Mutating a minibinder against a Saccharopolyspora GAF domain-containing protein

The target was a GAF domain-containing protein from Saccharopolyspora, represented by this sequence: MDGRREHTGAPVLGALLSGLVLTVPGAAMGCLSSAAPVRLSLHTDSRAAAIDAGQLREGSGPRVEVARTRRAVHADVTQVRICWPRFARAAREAHVFSFLIVPLTGSPQLDGAVSLYGGRSHAFTDADVTTALRAVAGIRRELLGLAADRTPRRR

The starting design was a 70-residue minibinder: MTEEELAAKVLFILSVYDGSREELKEAVRKHFSSPEERKAARKAFAKFQGEGLIDVSLEELEEIFDEVEA

Co-folded model of the target and the binder:
């Protein structure tokens, strides 16, 4: 069974995440983690997924901060060494020196974030935050569509 | 950049710059800044559109890119 075509859902989300990373010049890699309305995790590089997973496992780091505050964060890793030392160590080991993390917003059903990690200091600008938030709008549409497709009485 | 990656970038631009046609055209000019890049982008997207892996109309892409070249 090797050719079942997918018209919605995870392939589109993967392409949106890949496209975002390719469009943001400072992004070396990224990941999407969603707990609701659909539970899934996607990445362009397993290092990005590992950095996010480490934060969620430890309950500490900018990915956790974004989940708590529902506000985007971008900074250099060195700027957060004191408040998030385990995150800072994990990021440096993965050759990550800056980050931009945005929450999945625009619907109360959403619980998740998009994390972009940069291979240099000052990799992300305010314009990149705008680009990432545009991606969230597309990702939101796809996630809500997936949830609706799994609910027979909704279209 | 691979053809798959280029197709993903095209999908992203078409998907997120959906407010106005002029905004979309400006995004295409910015992110595919040369005629050569735009030609490669069109070719890559057309290759991946054929089996419905990316559910965005090839006609819409062609219209936008034609307008950018005009």
């Amino acid at each position: 069974m090797d050719g079942r075509r997918e018209h919605t859902g995870a392939p589109v989300l993967g392409a949106l995440l890949s496209g975002l990373v390719l469009t943001v010049p400072g992004a070396a890699m990224g990941c999407l983690s969603s707990a609701a309305p659909v539970r899934l995790s996607l990445h362009t590089d397993s290092r990005a997924a590992a950095i996010d997973a480490g934060q969620l496992r430890e309950g500490s780091g900018p990915r956790v901060e974004v989940a708590r505050t529902r506000r985007a964060v971008h900074a250099d890793v060195t700027q957060v060494r004191i408040c998030w030392p385990r995150f800072a160590r994990a990021a440096r080991e993965a050759h990550v020196f800056s980050f931009l993390i945005v929450p999945l917003t625009g619907s109360p059903q959403l619980d998740g974030a998009v994390s972009l990690y940069g291979g240099r200091s000052h990799a992300f600008t305010d314009a990149d935050v705008t680009t990432a938030l545009r991606a969230v709008a597309g990702i939101r549409r796809e996630l809500l569509g997936l949830a609706a497709d799994r609910t027979p009485r909704r279209r | 950049m691979t053809e798959e990656e280029l197709a993903a970038k095209v999908l992203f631009i078409l998907s997120v710059y959906d407010g106005s046609r002029e905004e979309l055209k400006e995004a295409v000019r910015k992110h595919f800044s040369s005629p050569e890049e735009r030609k490669a982008a069109r070719k890559a997207f057309a290759k991946f559109q054929g089996e419905g892996l990316i559910d965005v109309s090839l006609e819409e892409l062609e219209e936008i890119f034609d307008e950018v070249e005009a």

All complexes were modeled, and every binding outcome was predicted from them rather than measured.

The first mutant combined Val16→Thr, Glu23→Lys and Glu51→Met, and came out far behind the starting design, the initial baseline, in the prediction. Val16, in the binder's first helix, had rested against target Arg134 and hydrogen-bonded to it through the backbone. Glu23, in the second helix, had formed a salt bridge with the same arginine, while loop residue Glu51 grazed target His7. The mutant could not be placed reliably on the target. Lysine may have repelled Arg134, but the three effects were inseparable.

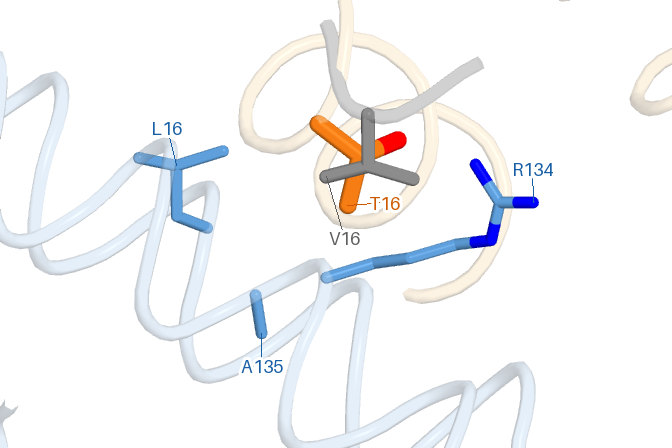
Val16→Thr, with the mutant laid onto the earlier pose, showing the old side chain in gray, the new in orange, and target Leu16, Arg134 and Ala135 in blue. Dashes in these pictures mark polar contacts in a single prediction; the text counts only contacts that most of the models share.

With Glu23→Asp alone, computed binding went down sharply, and no dependable complex emerged. Aspartate keeps the negative charge but is one methylene shorter, which suggested that the salt bridge to target Arg134 depended on reach as well as charge.

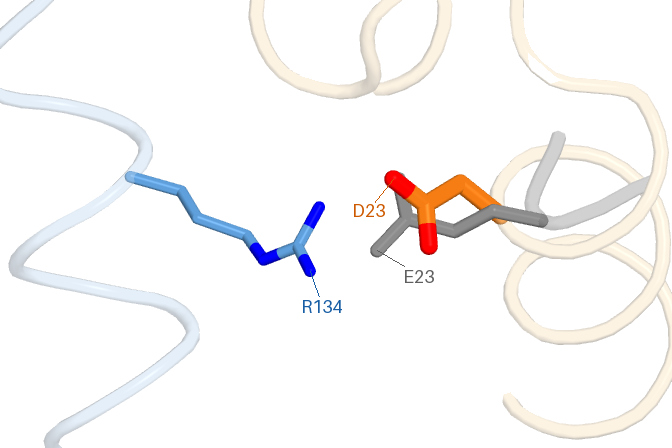
Glu23→Asp beside target Arg134.

Ser15→Thr, in the first helix, was expected to help. Serine had only brushed target Leu16 and Arg141, whereas threonine settled against Leu16. Threonine keeps the hydroxyl and adds a methyl group, which probably gave the leucine more nonpolar surface to meet. This mutant became the baseline.

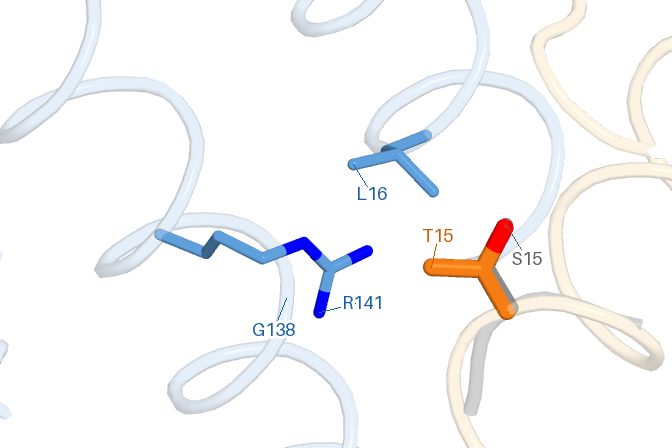
Ser15→Thr with target Leu16, Gly138 and Arg141.

Glu5→Gln and Leu11→Ala, both in the first helix, together came out behind in the prediction. Glutamine lay against target Leu22 just as glutamate had. Alanine, however, gave up the leucine's light contacts with target Ala15 and Leu16, and binder Ala8 also lost its contact with Ala15. The loss of hydrophobic bulk at position 11 seemed the likelier cause, although it was not isolated.

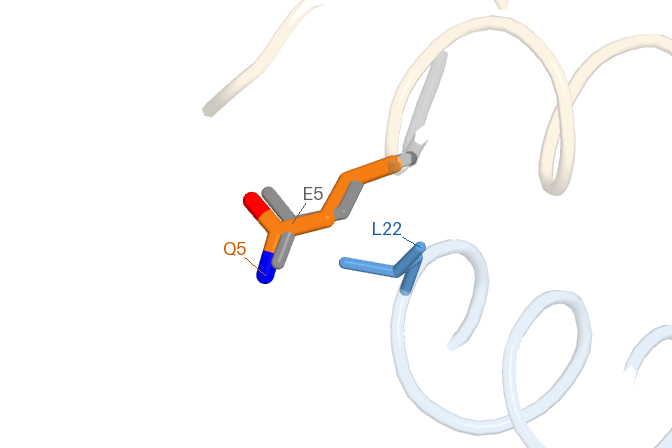
Glu5→Gln beside target Leu22.

The loop mutation Glu51→Met was expected to hurt badly. Glu51 had no persistent target contact in this baseline, yet its replacement left the binder without a reliable placement. The contacts did not explain the result. It did show that this mutation could have been enough to account for the first mutant's decline.

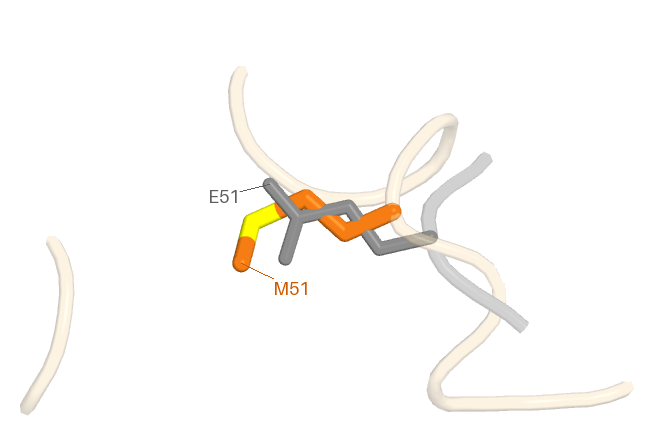
Glu51→Met, with no target residue near enough to draw.

When Glu5→Tyr was paired with Thr15→Met, computed binding went down steeply. The old side chains had leaned on target Leu22 and Leu16, respectively, and the mutant yielded no trustworthy complex. Both replacements are larger, and methionine may have crowded a space that suited threonine, though tyrosine could also have been responsible.

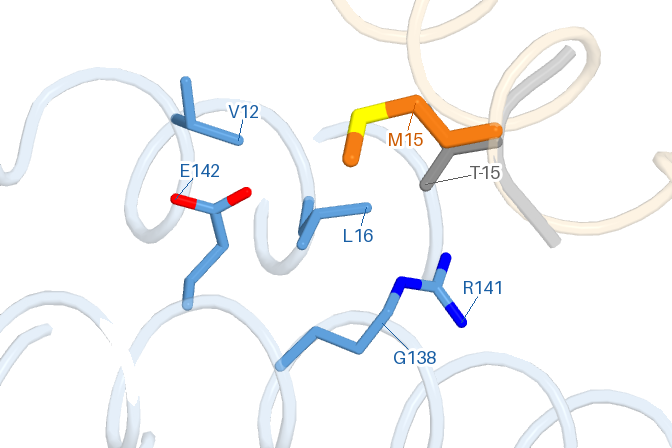
Thr15→Met with target Val12, Leu16, Gly138, Arg141 and Glu142.

A mutant carrying Glu5→Leu, Phe12→Tyr and Leu53→Glu came out far behind in the prediction, with its position on the target uncertain. In the baseline, Glu5 had met target Leu22, and loop residue Leu53 had met target Pro11. Phe12 had projected from the first helix into a pocket lined by target Leu16, Gly19, Leu20, Thr23, Thr131 and Ala135. Burying a hydroxyl in such a largely nonpolar site is costly without a hydrogen-bond partner, making tyrosine one plausible cause.

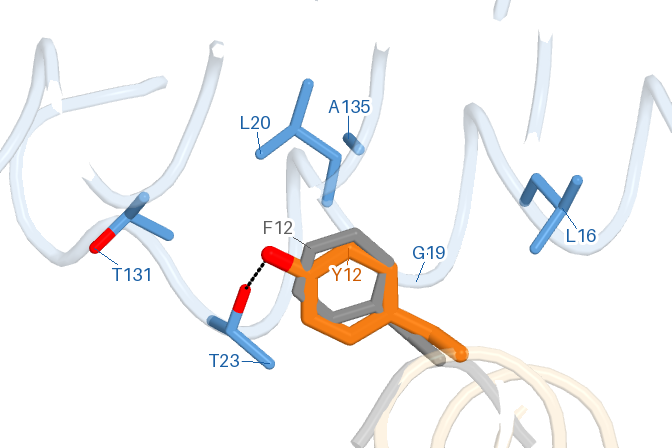
Phe12→Tyr among target Leu16, Gly19, Leu20, Thr23, Thr131 and Ala135.

Val16→Thr, Glu23→Lys and Leu53→Ala together were expected to hurt greatly. Val16 and Glu23 had both engaged target Arg134, and Leu53 had rested on target Pro11, but the mutant had no convincing bound arrangement. Reversing the charge opposite Arg134 was again a reasonable suspect, since even aspartate had fared poorly at position 23.

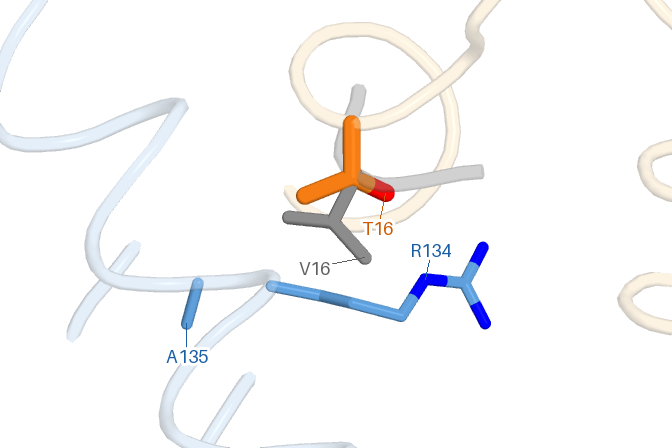
Val16→Thr with target Arg134 and Ala135.

Phe12→Tyr was next combined with Asp55→Asn, and computed binding went down by a wide margin. The model again failed to settle on a complex. Loop residue Asp55 had made no lasting target contact, so the hydroxyl added in the Phe12 pocket offered the simpler explanation. That remained an inference, because Glu51 had shown that a loop residue could matter without such contact.

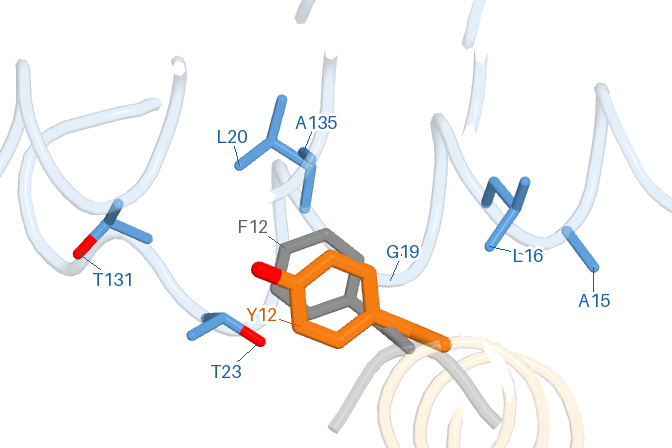
Phe12→Tyr with target Ala15, Leu16, Gly19, Leu20, Thr23, Thr131 and Ala135.

A mutant carrying Glu5→Gln, Phe48→Tyr and Ile54→Gly came out far ahead in the prediction. Position 5 stayed against target Leu22, and position 48, in the third helix, had no sustained target contact before or after. In the loop, Gly54 gained a faint contact with target Val12. These small differences did not explain so large a gain. Glycine may have let the loop adopt a more favorable shape, but no single mutation could be credited. All three joined Thr15 in the baseline.

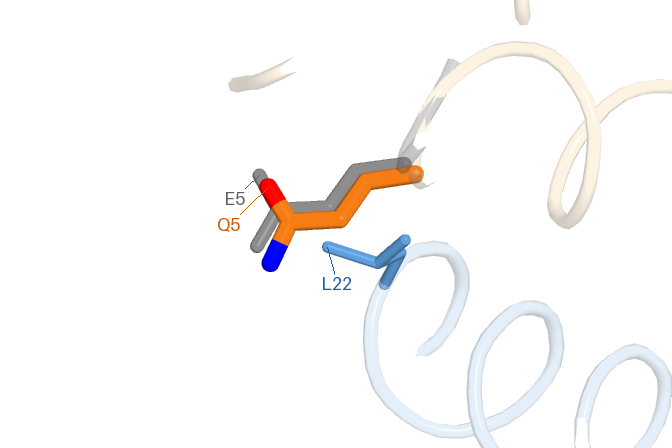
Glu5→Gln next to target Leu22.

Gln5→Lys left computed binding about the same. Lysine lay against target Leu22 as glutamine had, suggesting that the contact used the methylene groups common to both and depended little on the polar tip. The baseline kept Gln5.

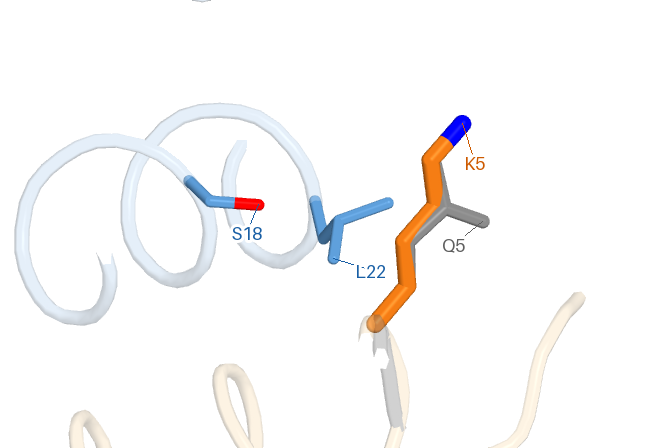
Gln5→Lys with target Ser18 and Leu22.

With Val16→Thr and Arg42→Lys, computed binding went up. Threonine, which has nearly the shape of valine, preserved the contact with target Arg134. Neither residue at position 42, in the third helix, engaged the target consistently. Elsewhere, binder Leu11 now sat firmly against target Leu16, which may have contributed, though neither mutation was isolated. Both were carried forward. The result also implied that the earlier Thr16 mutants had suffered from their other mutations.

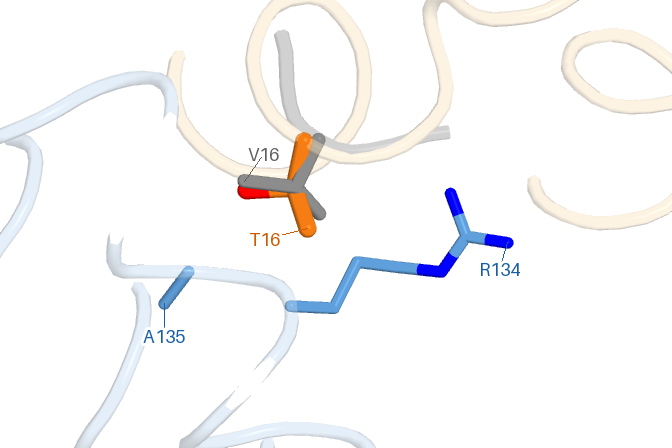
Val16→Thr beside target Arg134 and Ala135.

Lys9→Glu with Glu23→Asp was expected to hurt severely. Lys9, in the first helix, had skimmed target Gly19, Leu22 and Thr23. The binder now adopted a different pose, in which Glu9 lay against target Phe97 and Ser121, formed a salt bridge with Arg120, and hydrogen-bonded to the side chain and backbone of Ser121. Asp23 had no stable target partner. The new polar contacts apparently could not make up for losing the original arrangement and its bridge to target Arg134.

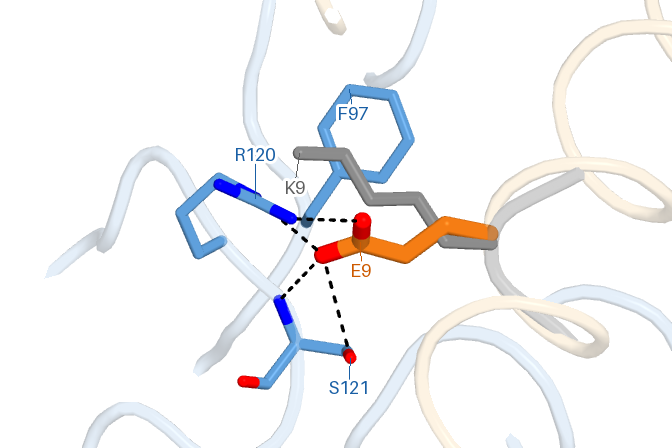
Lys9→Glu with target Phe97, Arg120 and Ser121, the old binder laid onto the new pose.

Gln5→Glu with His31→Tyr came out roughly level in the prediction and was not adopted. Position 5 still met target Leu22, and tyrosine took over the histidine's contact with target Thr23 from the second helix. One aromatic ring seemed to serve about as well as the other.

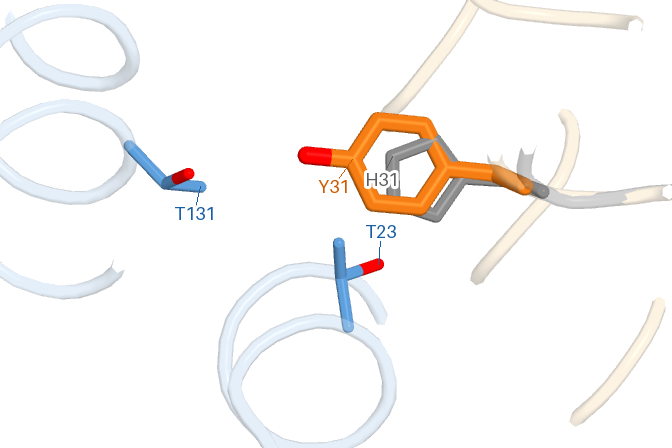
His31→Tyr with target Thr23 and Thr131.

After Ala8→Asn and Leu11→Glu, computed binding went down markedly. Asn8 kept the contact with target Ala15 and added a hydrogen bond to target Ser18. Glu11, however, lost the leucine's hold on target Leu16, and binder Thr15 lost its contact there too. Placing a charge at this hydrophobic patch probably cost more than an extra hydrogen bond could repay.

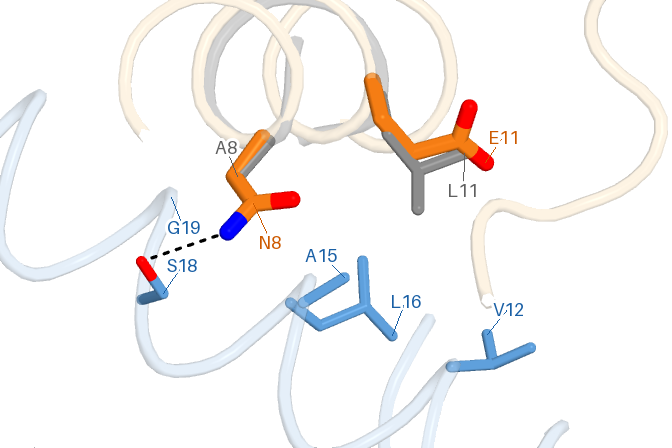
Ala8→Asn and Leu11→Glu with target Val12, Ala15, Leu16, Ser18 and Gly19.

The pair Lys9→Leu and Glu23→Phe came out far behind in the prediction and gave no credible complex. Lys9 had made only glancing contacts, whereas Glu23 had supplied the salt bridge to target Arg134. Phenylalanine cannot form that bridge, so its loss was the likelier cause, in keeping with the other mutants at position 23.

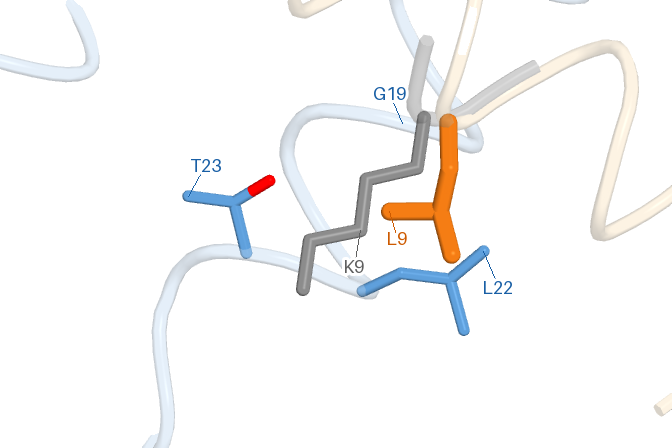
Lys9→Leu with target Gly19, Leu22 and Thr23.

Lys9→His alone was expected to hurt. Histidine made closer contacts than lysine, resting on target Leu22 and hydrogen-bonding to target Thr23, but binder Gln5 lost its own contact with Leu22. The two binder residues, one helical turn apart, may have competed for the same leucine.

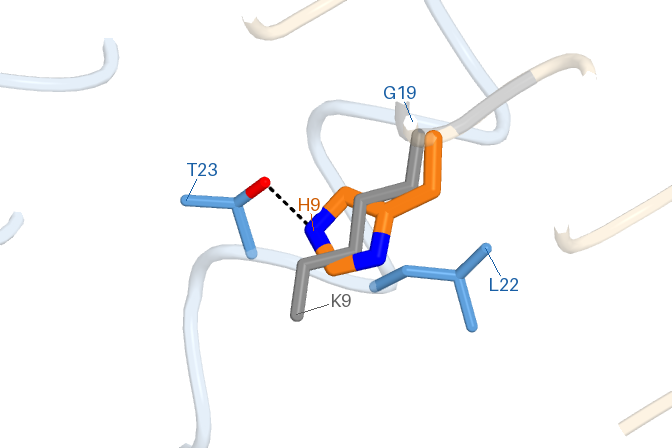
Lys9→His with target Gly19, Leu22 and Thr23.

The loop mutations Asp18→Gln and Leu53→Ala together came out ahead in the prediction. Asp18 had formed a salt bridge with target Arg141, which glutamine merely brushed. Ala53 kept a light contact with target Val12 but lost the one with Ala15. Meanwhile, binder Asp55 took over the bridge to Arg141, despite lying near the like charge of target Glu142. This exchange of partners may have suited the complex better, although the two mutations were not separated. Both were kept.

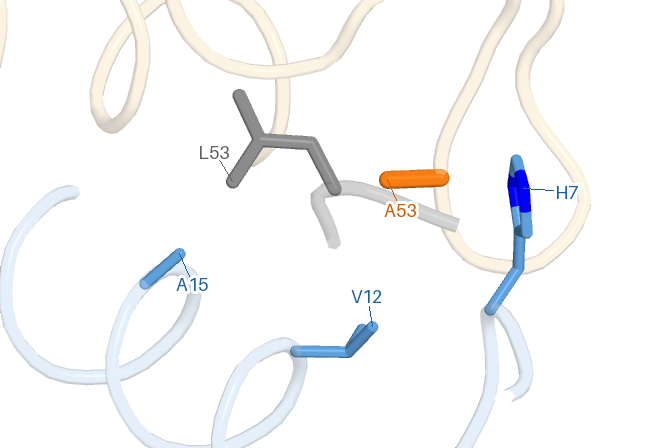
Leu53→Ala with target His7, Val12 and Ala15.

That mutant was the best design overall, with a confidently modeled interface and computed binding far above the start. It carried Glu5→Gln, Ser15→Thr, Val16→Thr, Asp18→Gln, Arg42→Lys, Phe48→Tyr, Leu53→Ala and Ile54→Gly, giving this sequence: MTEEQLAAKVLFILTTYQGSREELKEAVRKHFSSPEERKAAKKAFAKYQGEGAGDVSLEELEEIFDEVEA

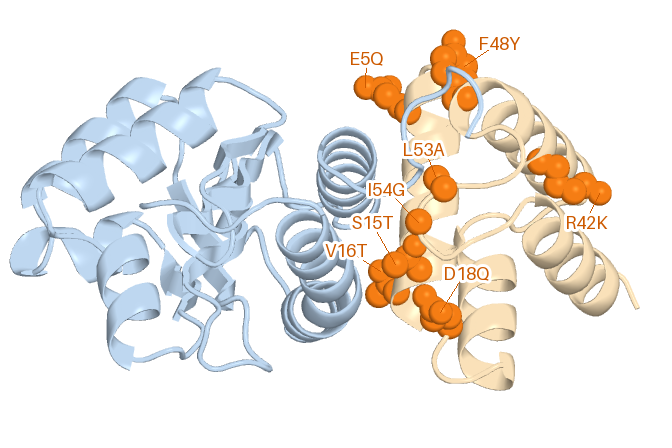
The whole final complex, with the target in pale blue, the binder in pale orange, and side chains that differ from the start as orange spheres.

The predictions favored a binder whose first helix presented a largely nonpolar face to the target's helices. At its center, Phe12 occupied the pocket around target Leu16, Leu20 and Ala135. Small Ala8 met target Ala15, while Leu11 and the compact Thr15 covered target Leu16. Position 5, against target Leu22, accepted glutamine, glutamate or lysine.

They also favored acidic partners for the target's arginines. Glu23 paired with Arg134, which binder Thr16 and Tyr17 also contacted, and every mutant that replaced this glutamate fell far behind. Asp55 paired with Arg141 in the best design, and the small loop residues Ala53 and Gly54 each arrived in a favorable combination.

The clearest changes to avoid, each tested alone, were aspartate at binder position 23, methionine at 51 and, less severely, histidine at 9. Combined mutations also cast doubt on tyrosine at 12, methionine at 15, and a small or charged residue at 11. In these predictions, new hydrogen bonds did not rescue designs that gave up the hydrophobic contacts or the salt bridge to target Arg134.